# Mutating a nanobody against a Leptomonas dehydrogenase

The target was a putative short chain dehydrogenase from Leptomonas pyrrhocoris.

Target sequence: MSHELINKIAFITGAGAGLGRGISELCFERGCSVFLADVNGASVEKLAVTLNAGKHAVEGQRAVAAALDVSNEQQWTTVVDACKSAFGRIDILVCDAGWHAMAPLEHVTLDIWNRMMNINAFGVLLGMRTVAPLMKA

Starting nanobody, numbered sequentially: QVQLQESGGGLVQAGGSLRLSCAASGSTSRIYRVGWYRQAPGKLRELVAAITFQDFTYYADSVKGRFTISRDNAKNTVYLQMNSLKAEDTAVYYCNAEVFAPGRIEDYWGQGTQVTVSS

All structures and binding effects described here came from computational prediction, not from experiments.

1. G103D put a carboxylate on the binder's CDR3 glycine, whose backbone hydrogen-bonded to that of target Ser85. In short, predicted binding was far worse. No reliable pose emerged, but this close backbone approach may leave little room for a side chain.

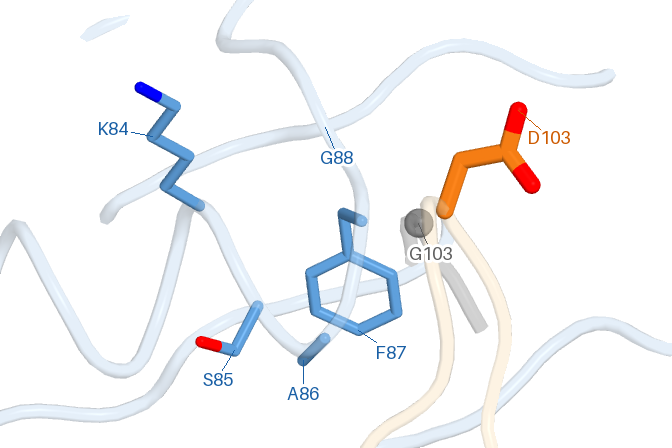
G103D beside target Lys84 to Gly88, with the old residue gray, the new one orange and the target's residues blue. Dashes in these pictures mark polar contacts in a single prediction; the text counts only contacts that most of the models share.

2. Y58E replaced a CDR2 ring that lay against target Lys46 and Val49. The variant was predicted to stick far less well than the parent. It could not be placed with confidence; any attraction to the lysine probably failed to make up for the lost aromatic packing.

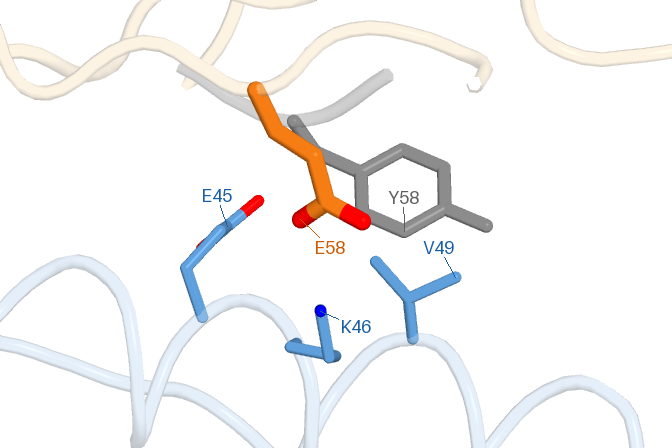
Y58E beside target Glu45, Lys46 and Val49.

3. Y32E/F56I changed two aromatics. In CDR1, Tyr32 touched target Val64 and hydrogen-bonded to the Ala65 backbone; in CDR2, Phe56 covered target Gly41, Ala42 and Ala67. Modelled association was strongly disfavored relative to the parent. The pose was uncertain, and losing either ring from these small, nonpolar residues could have been responsible.

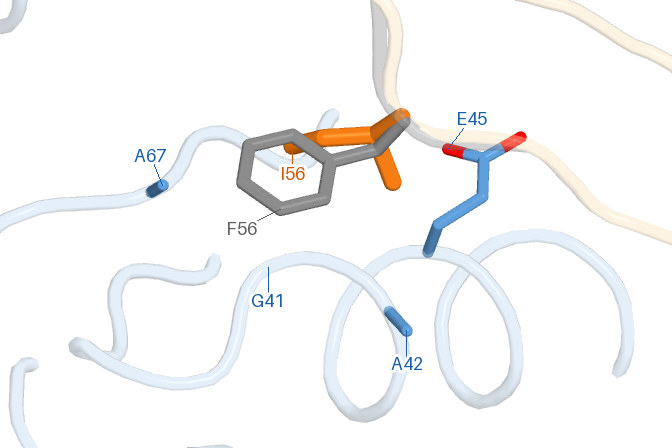
F56I laid onto the parent's pose, near target Gly41, Ala42 and Ala67.

4. F56W/R104M enlarged that CDR2 ring and replaced CDR3 Arg104, which bonded backbone to backbone with target Ser85 and Ala86. The computed effect was unfavorable. Both new residues kept the old contacts, leaving the loss unexplained and attributable to neither mutation alone.

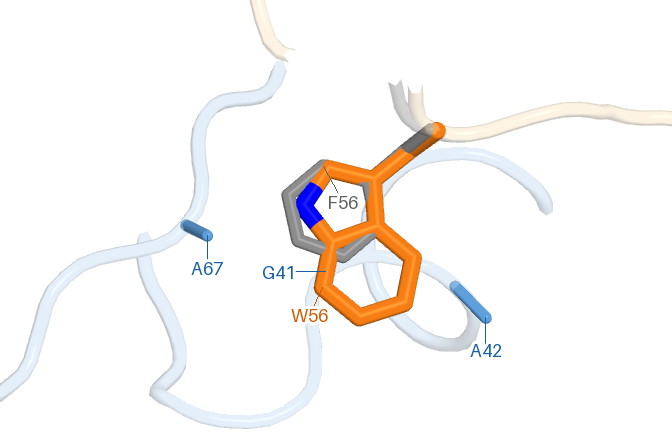
F56W beside target Gly41, Ala42 and Ala67.

5. Y32R/F56P again removed the rings resting on target Val64 and on the patch around Gly41. Predicted recognition was far poorer. No dependable pose resulted. Proline may have distorted CDR2, or arginine may have suited the valine poorly, but the two were not tested apart.

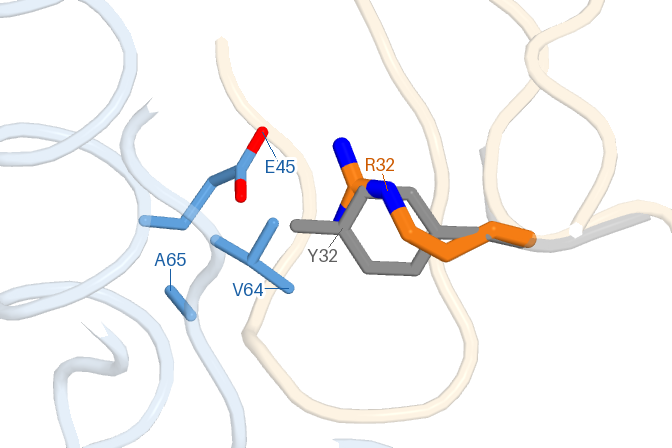
Y32R laid onto the parent's pose, near target Glu45, Val64 and Ala65.

6. E98N/D107Y removed both CDR3 carboxylates that formed salt bridges with target Arg62. The variant was expected to associate less readily than the parent. Tyr107 hydrogen-bonded to the arginine, while Asn98 made no lasting contact. Binder Tyr32 also lost its bond to target Ala65, and binder Ile105 its packing against Arg62. The arginine probably needed an acidic partner.

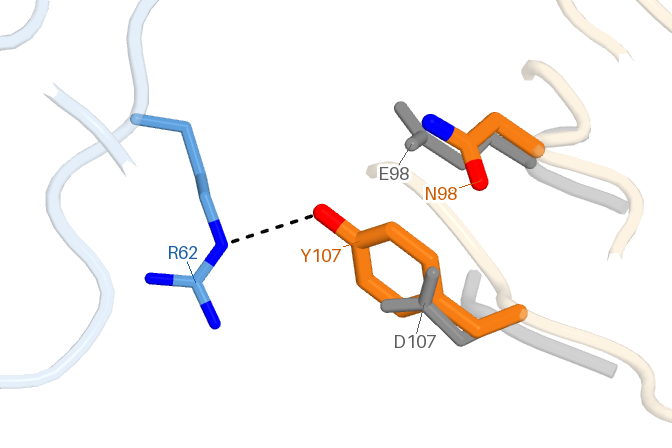
E98N/D107Y around target Arg62.

7. I105E put a charge where CDR3 Ile105 nestled against target Arg62 and Ala86. The upshot was much weaker predicted binding. With no trustworthy pose the reason was uncertain, but this spot seemed to need nonpolar packing despite the nearby positive charge.

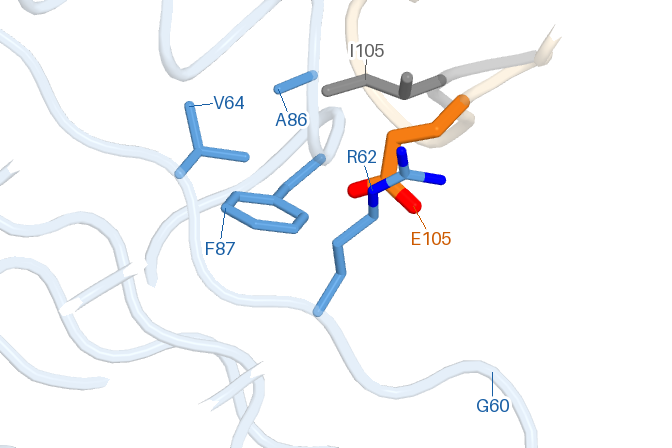
I105E laid onto the parent's pose, near target Arg62, Val64, Ala86 and Phe87.

8. D107E lengthened one of the CDR3 acids paired with target Arg62. This binder was predicted to hold the target better than the parent. The salt bridge remained, and the extra methylene perhaps let it form with less strain. The variant became the new parent.

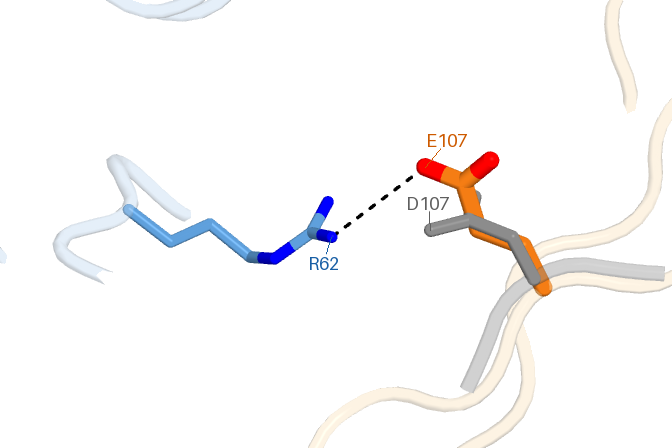
D107E beside target Arg62.

9. R33T removed the CDR1 arginine that formed a salt bridge with target Glu45. Computed association was heavily disfavored. No convincing pose was found, plausibly because threonine has neither the charge nor the reach to replace that pairing.

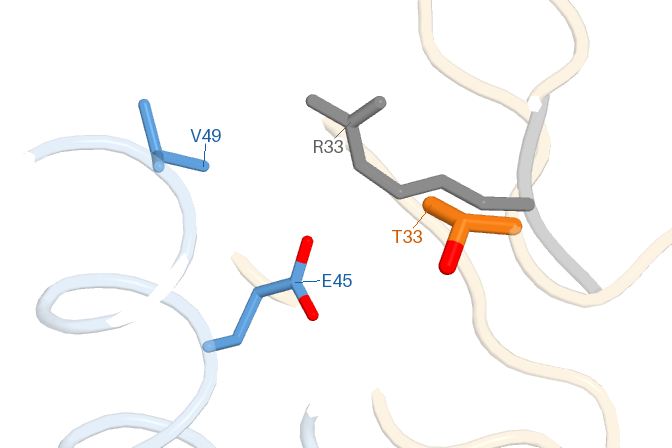
R33T beside target Glu45 and Val49.

10. A101G took the methyl group off a CDR3 residue that only grazed target Ser85. The predicted effect was favorable. Gly101 brushed target Ser85 and Ala86, and binder Ile105 gained packing against target Val64. Glycine's backbone freedom may have let the loop settle more snugly. The mutation was carried forward with D107E.

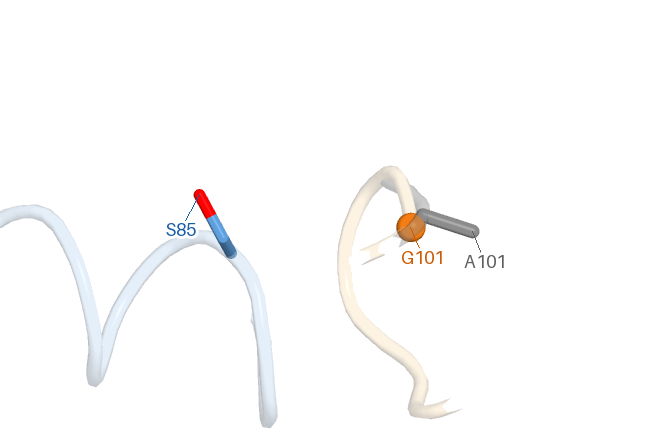
A101G beside target Ser85.

11. G103R/R104F changed both CDR3 residues whose backbones bonded to the end of a target helix, Gly103 to Ser85 and Arg104 to Ser85 and Ala86. Modelled recognition was far poorer. Phe104 kept its backbone bonds, whereas Arg103 lost its own and leaned on target Gly88. Together with G103D, this suggested a need for glycine at 103, although R104F may have contributed.

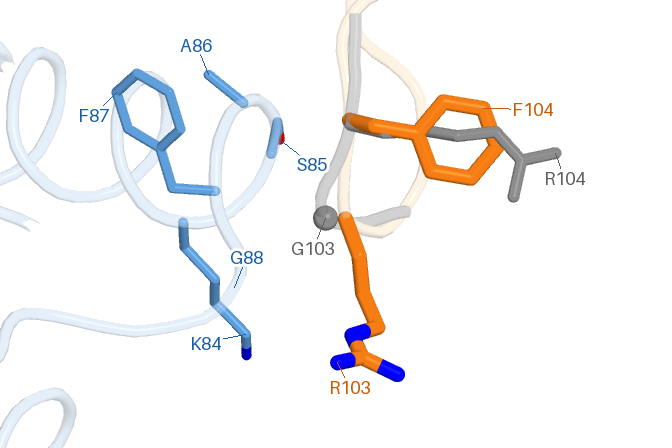
G103R/R104F beside target Lys84 to Gly88.

12. E98Q neutralized one of the two CDR3 partners of target Arg62. The variant was predicted to associate about as readily as the parent. Gln98 made only glancing contact with the arginine, so binder Glu107 apparently supplied enough negative charge. The mutation was not kept.

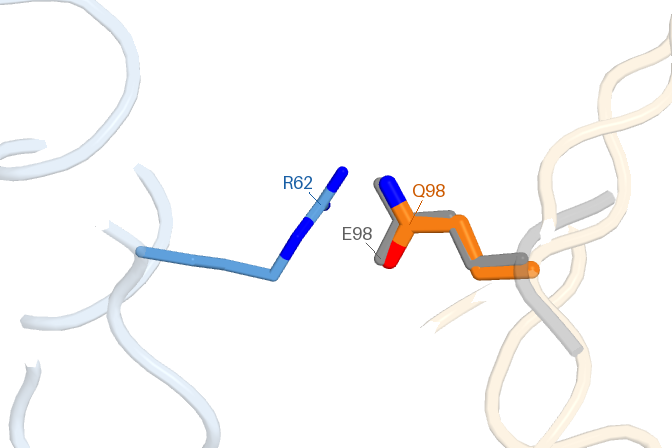
E98Q beside target Arg62.

13. G101H put a bulky ring on the CDR3 glycine that skimmed target Ser85 and Ala86. Put briefly, expected binding was far worse. His101 touched the same residues just as lightly, but its neighbors' contacts changed: Arg104 lost its backbone bond to target Ser85, and Ile105 left target Val64, which binder Phe100 now touched. Position 101 thus seemed to act through loop shape, with smaller residues faring better.

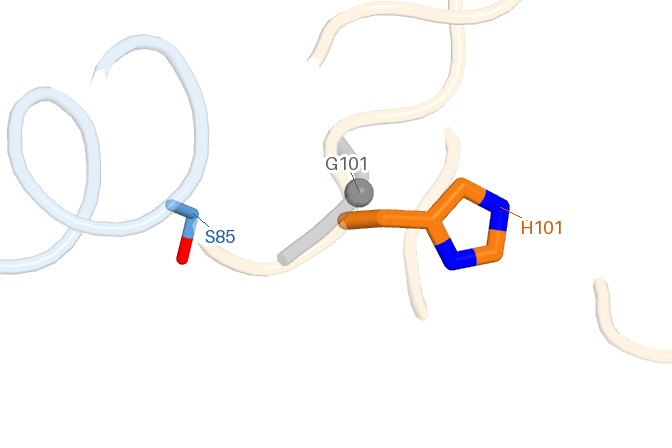
G101H beside target Ser85.

14. T52N/D55G altered CDR2, where Thr52 rested against target Glu45 and Asp55 made no persistent contact. The variant was predicted to stick better than the parent. Asn52 kept the packing and added a hydrogen bond to Glu45, while Gly55 stayed out of steady contact. The gain could have come from that bond, from a more flexible and less acidic loop, or both. Both mutations entered the parent.

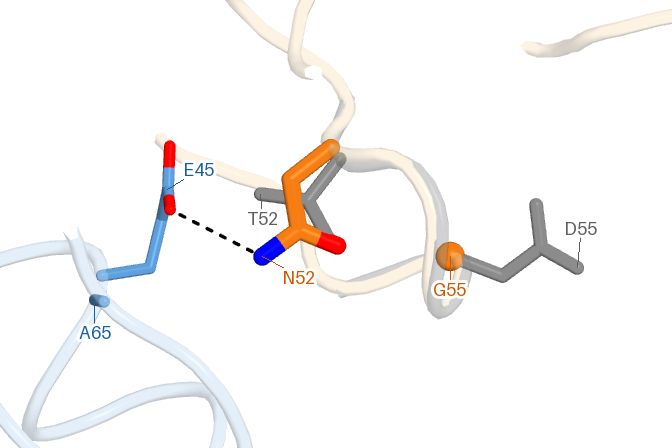
T52N/D55G near target Glu45 and Ala65.

15. F56Y added a hydroxyl to the CDR2 ring covering target Gly41, Ala42 and Ala67. Computed association was on par with the parent. Tyrosine covered the same residues, suggesting that the flat ring did the work and the hydroxyl added little. Phe56 was retained.

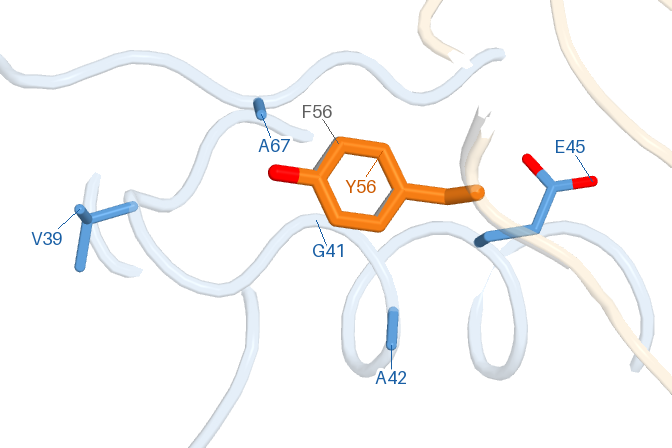
F56Y beside target Gly41, Ala42 and Ala67.

16. R33V/G101S replaced the CDR1 arginine paired with target Glu45 and the CDR3 glycine grazing target Ser85 and Ala86. The prediction was strongly unfavorable. Val33 scarcely reached Glu45, Ser101 only brushed Ser85, and binder Ile105 and Glu107 lost their packing and salt bridge with target Arg62. Given R33T and G101H, either mutation could have done harm.

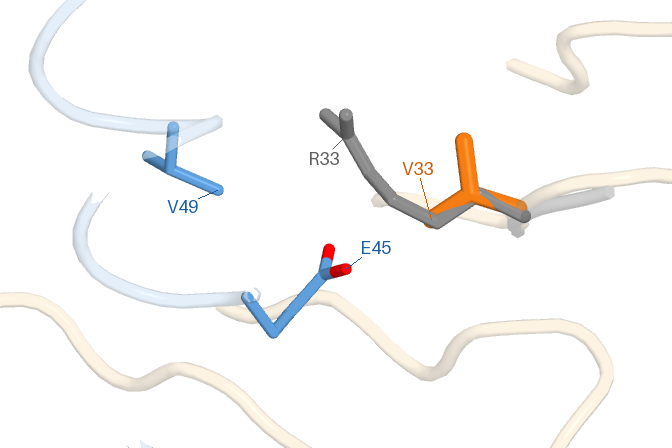
R33V beside target Glu45 and Val49.

17. F100Y added a hydroxyl to the CDR3 ring lying on target Ala82, Ser85 and Ala86. Predicted recognition was poorer. Tyr100 touched the same residues, so the contacts offered no explanation; burying a polar group against this helix may have been costly.

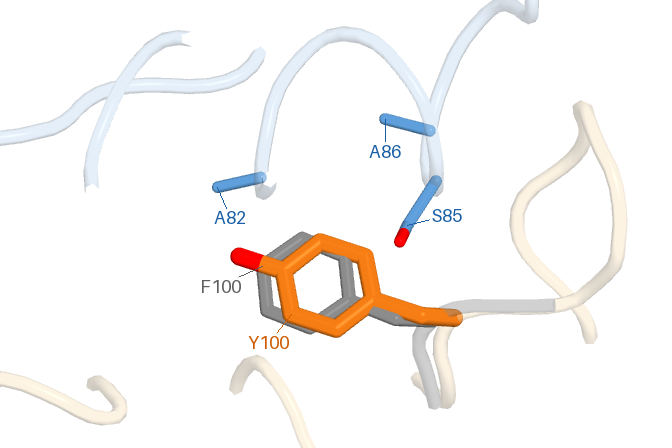
F100Y beside target Ala82, Ser85 and Ala86.

The best design was variant 14, carrying T52N/D55G/A101G/D107E, and it was predicted to bind far better than the starting nanobody. Its confidently modelled interface also included a salt bridge from binder Arg30 to target Asp81, and binder Phe53 against target Ala66.

Final sequence: QVQLQESGGGLVQAGGSLRLSCAASGSTSRIYRVGWYRQAPGKLRELVAAINFQGFTYYADSVKGRFTISRDNAKNTVYLQMNSLKAEDTAVYYCNAEVFGPGRIEEYWGQGTQVTVSS

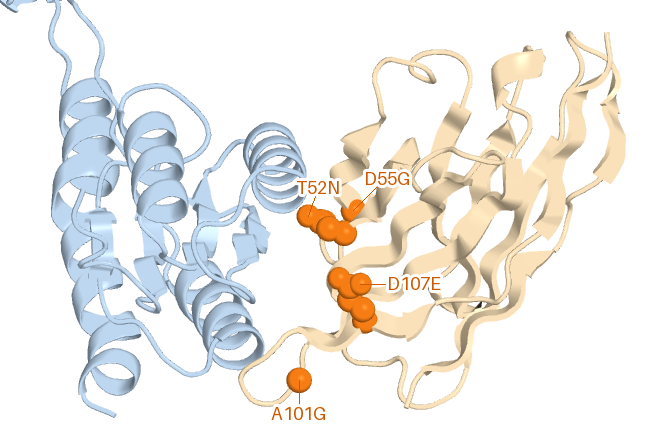
The final complex, with the target pale blue, the binder pale orange and T52N/D55G/A101G/D107E as orange spheres.

The predictions favored a binder that met two target charges with opposite ones: Arg33 for target Glu45, and an acid at 107, preferably glutamate, for target Arg62. With Glu107 present, the charge at binder position 98 was dispensable. Asn52, hydrogen-bonded to target Glu45, was favored together with Gly55.

Around these, the predictions favored nonpolar packing from the binder's Tyr58, Phe100 and Ile105, and probably rings at 32 and 56, where the evidence of harm came only from double mutants. Phenylalanine and tyrosine served about equally at 56. CDR3 did best with glycines at 101 and 103 and its backbone bonded to target Ser85 and Ala86. The changes to avoid, by these predictions, were losing Arg33, removing both acidic partners of target Arg62, placing acids at 58, 103 or 105, and adding bulk at 101 or a hydroxyl at 100.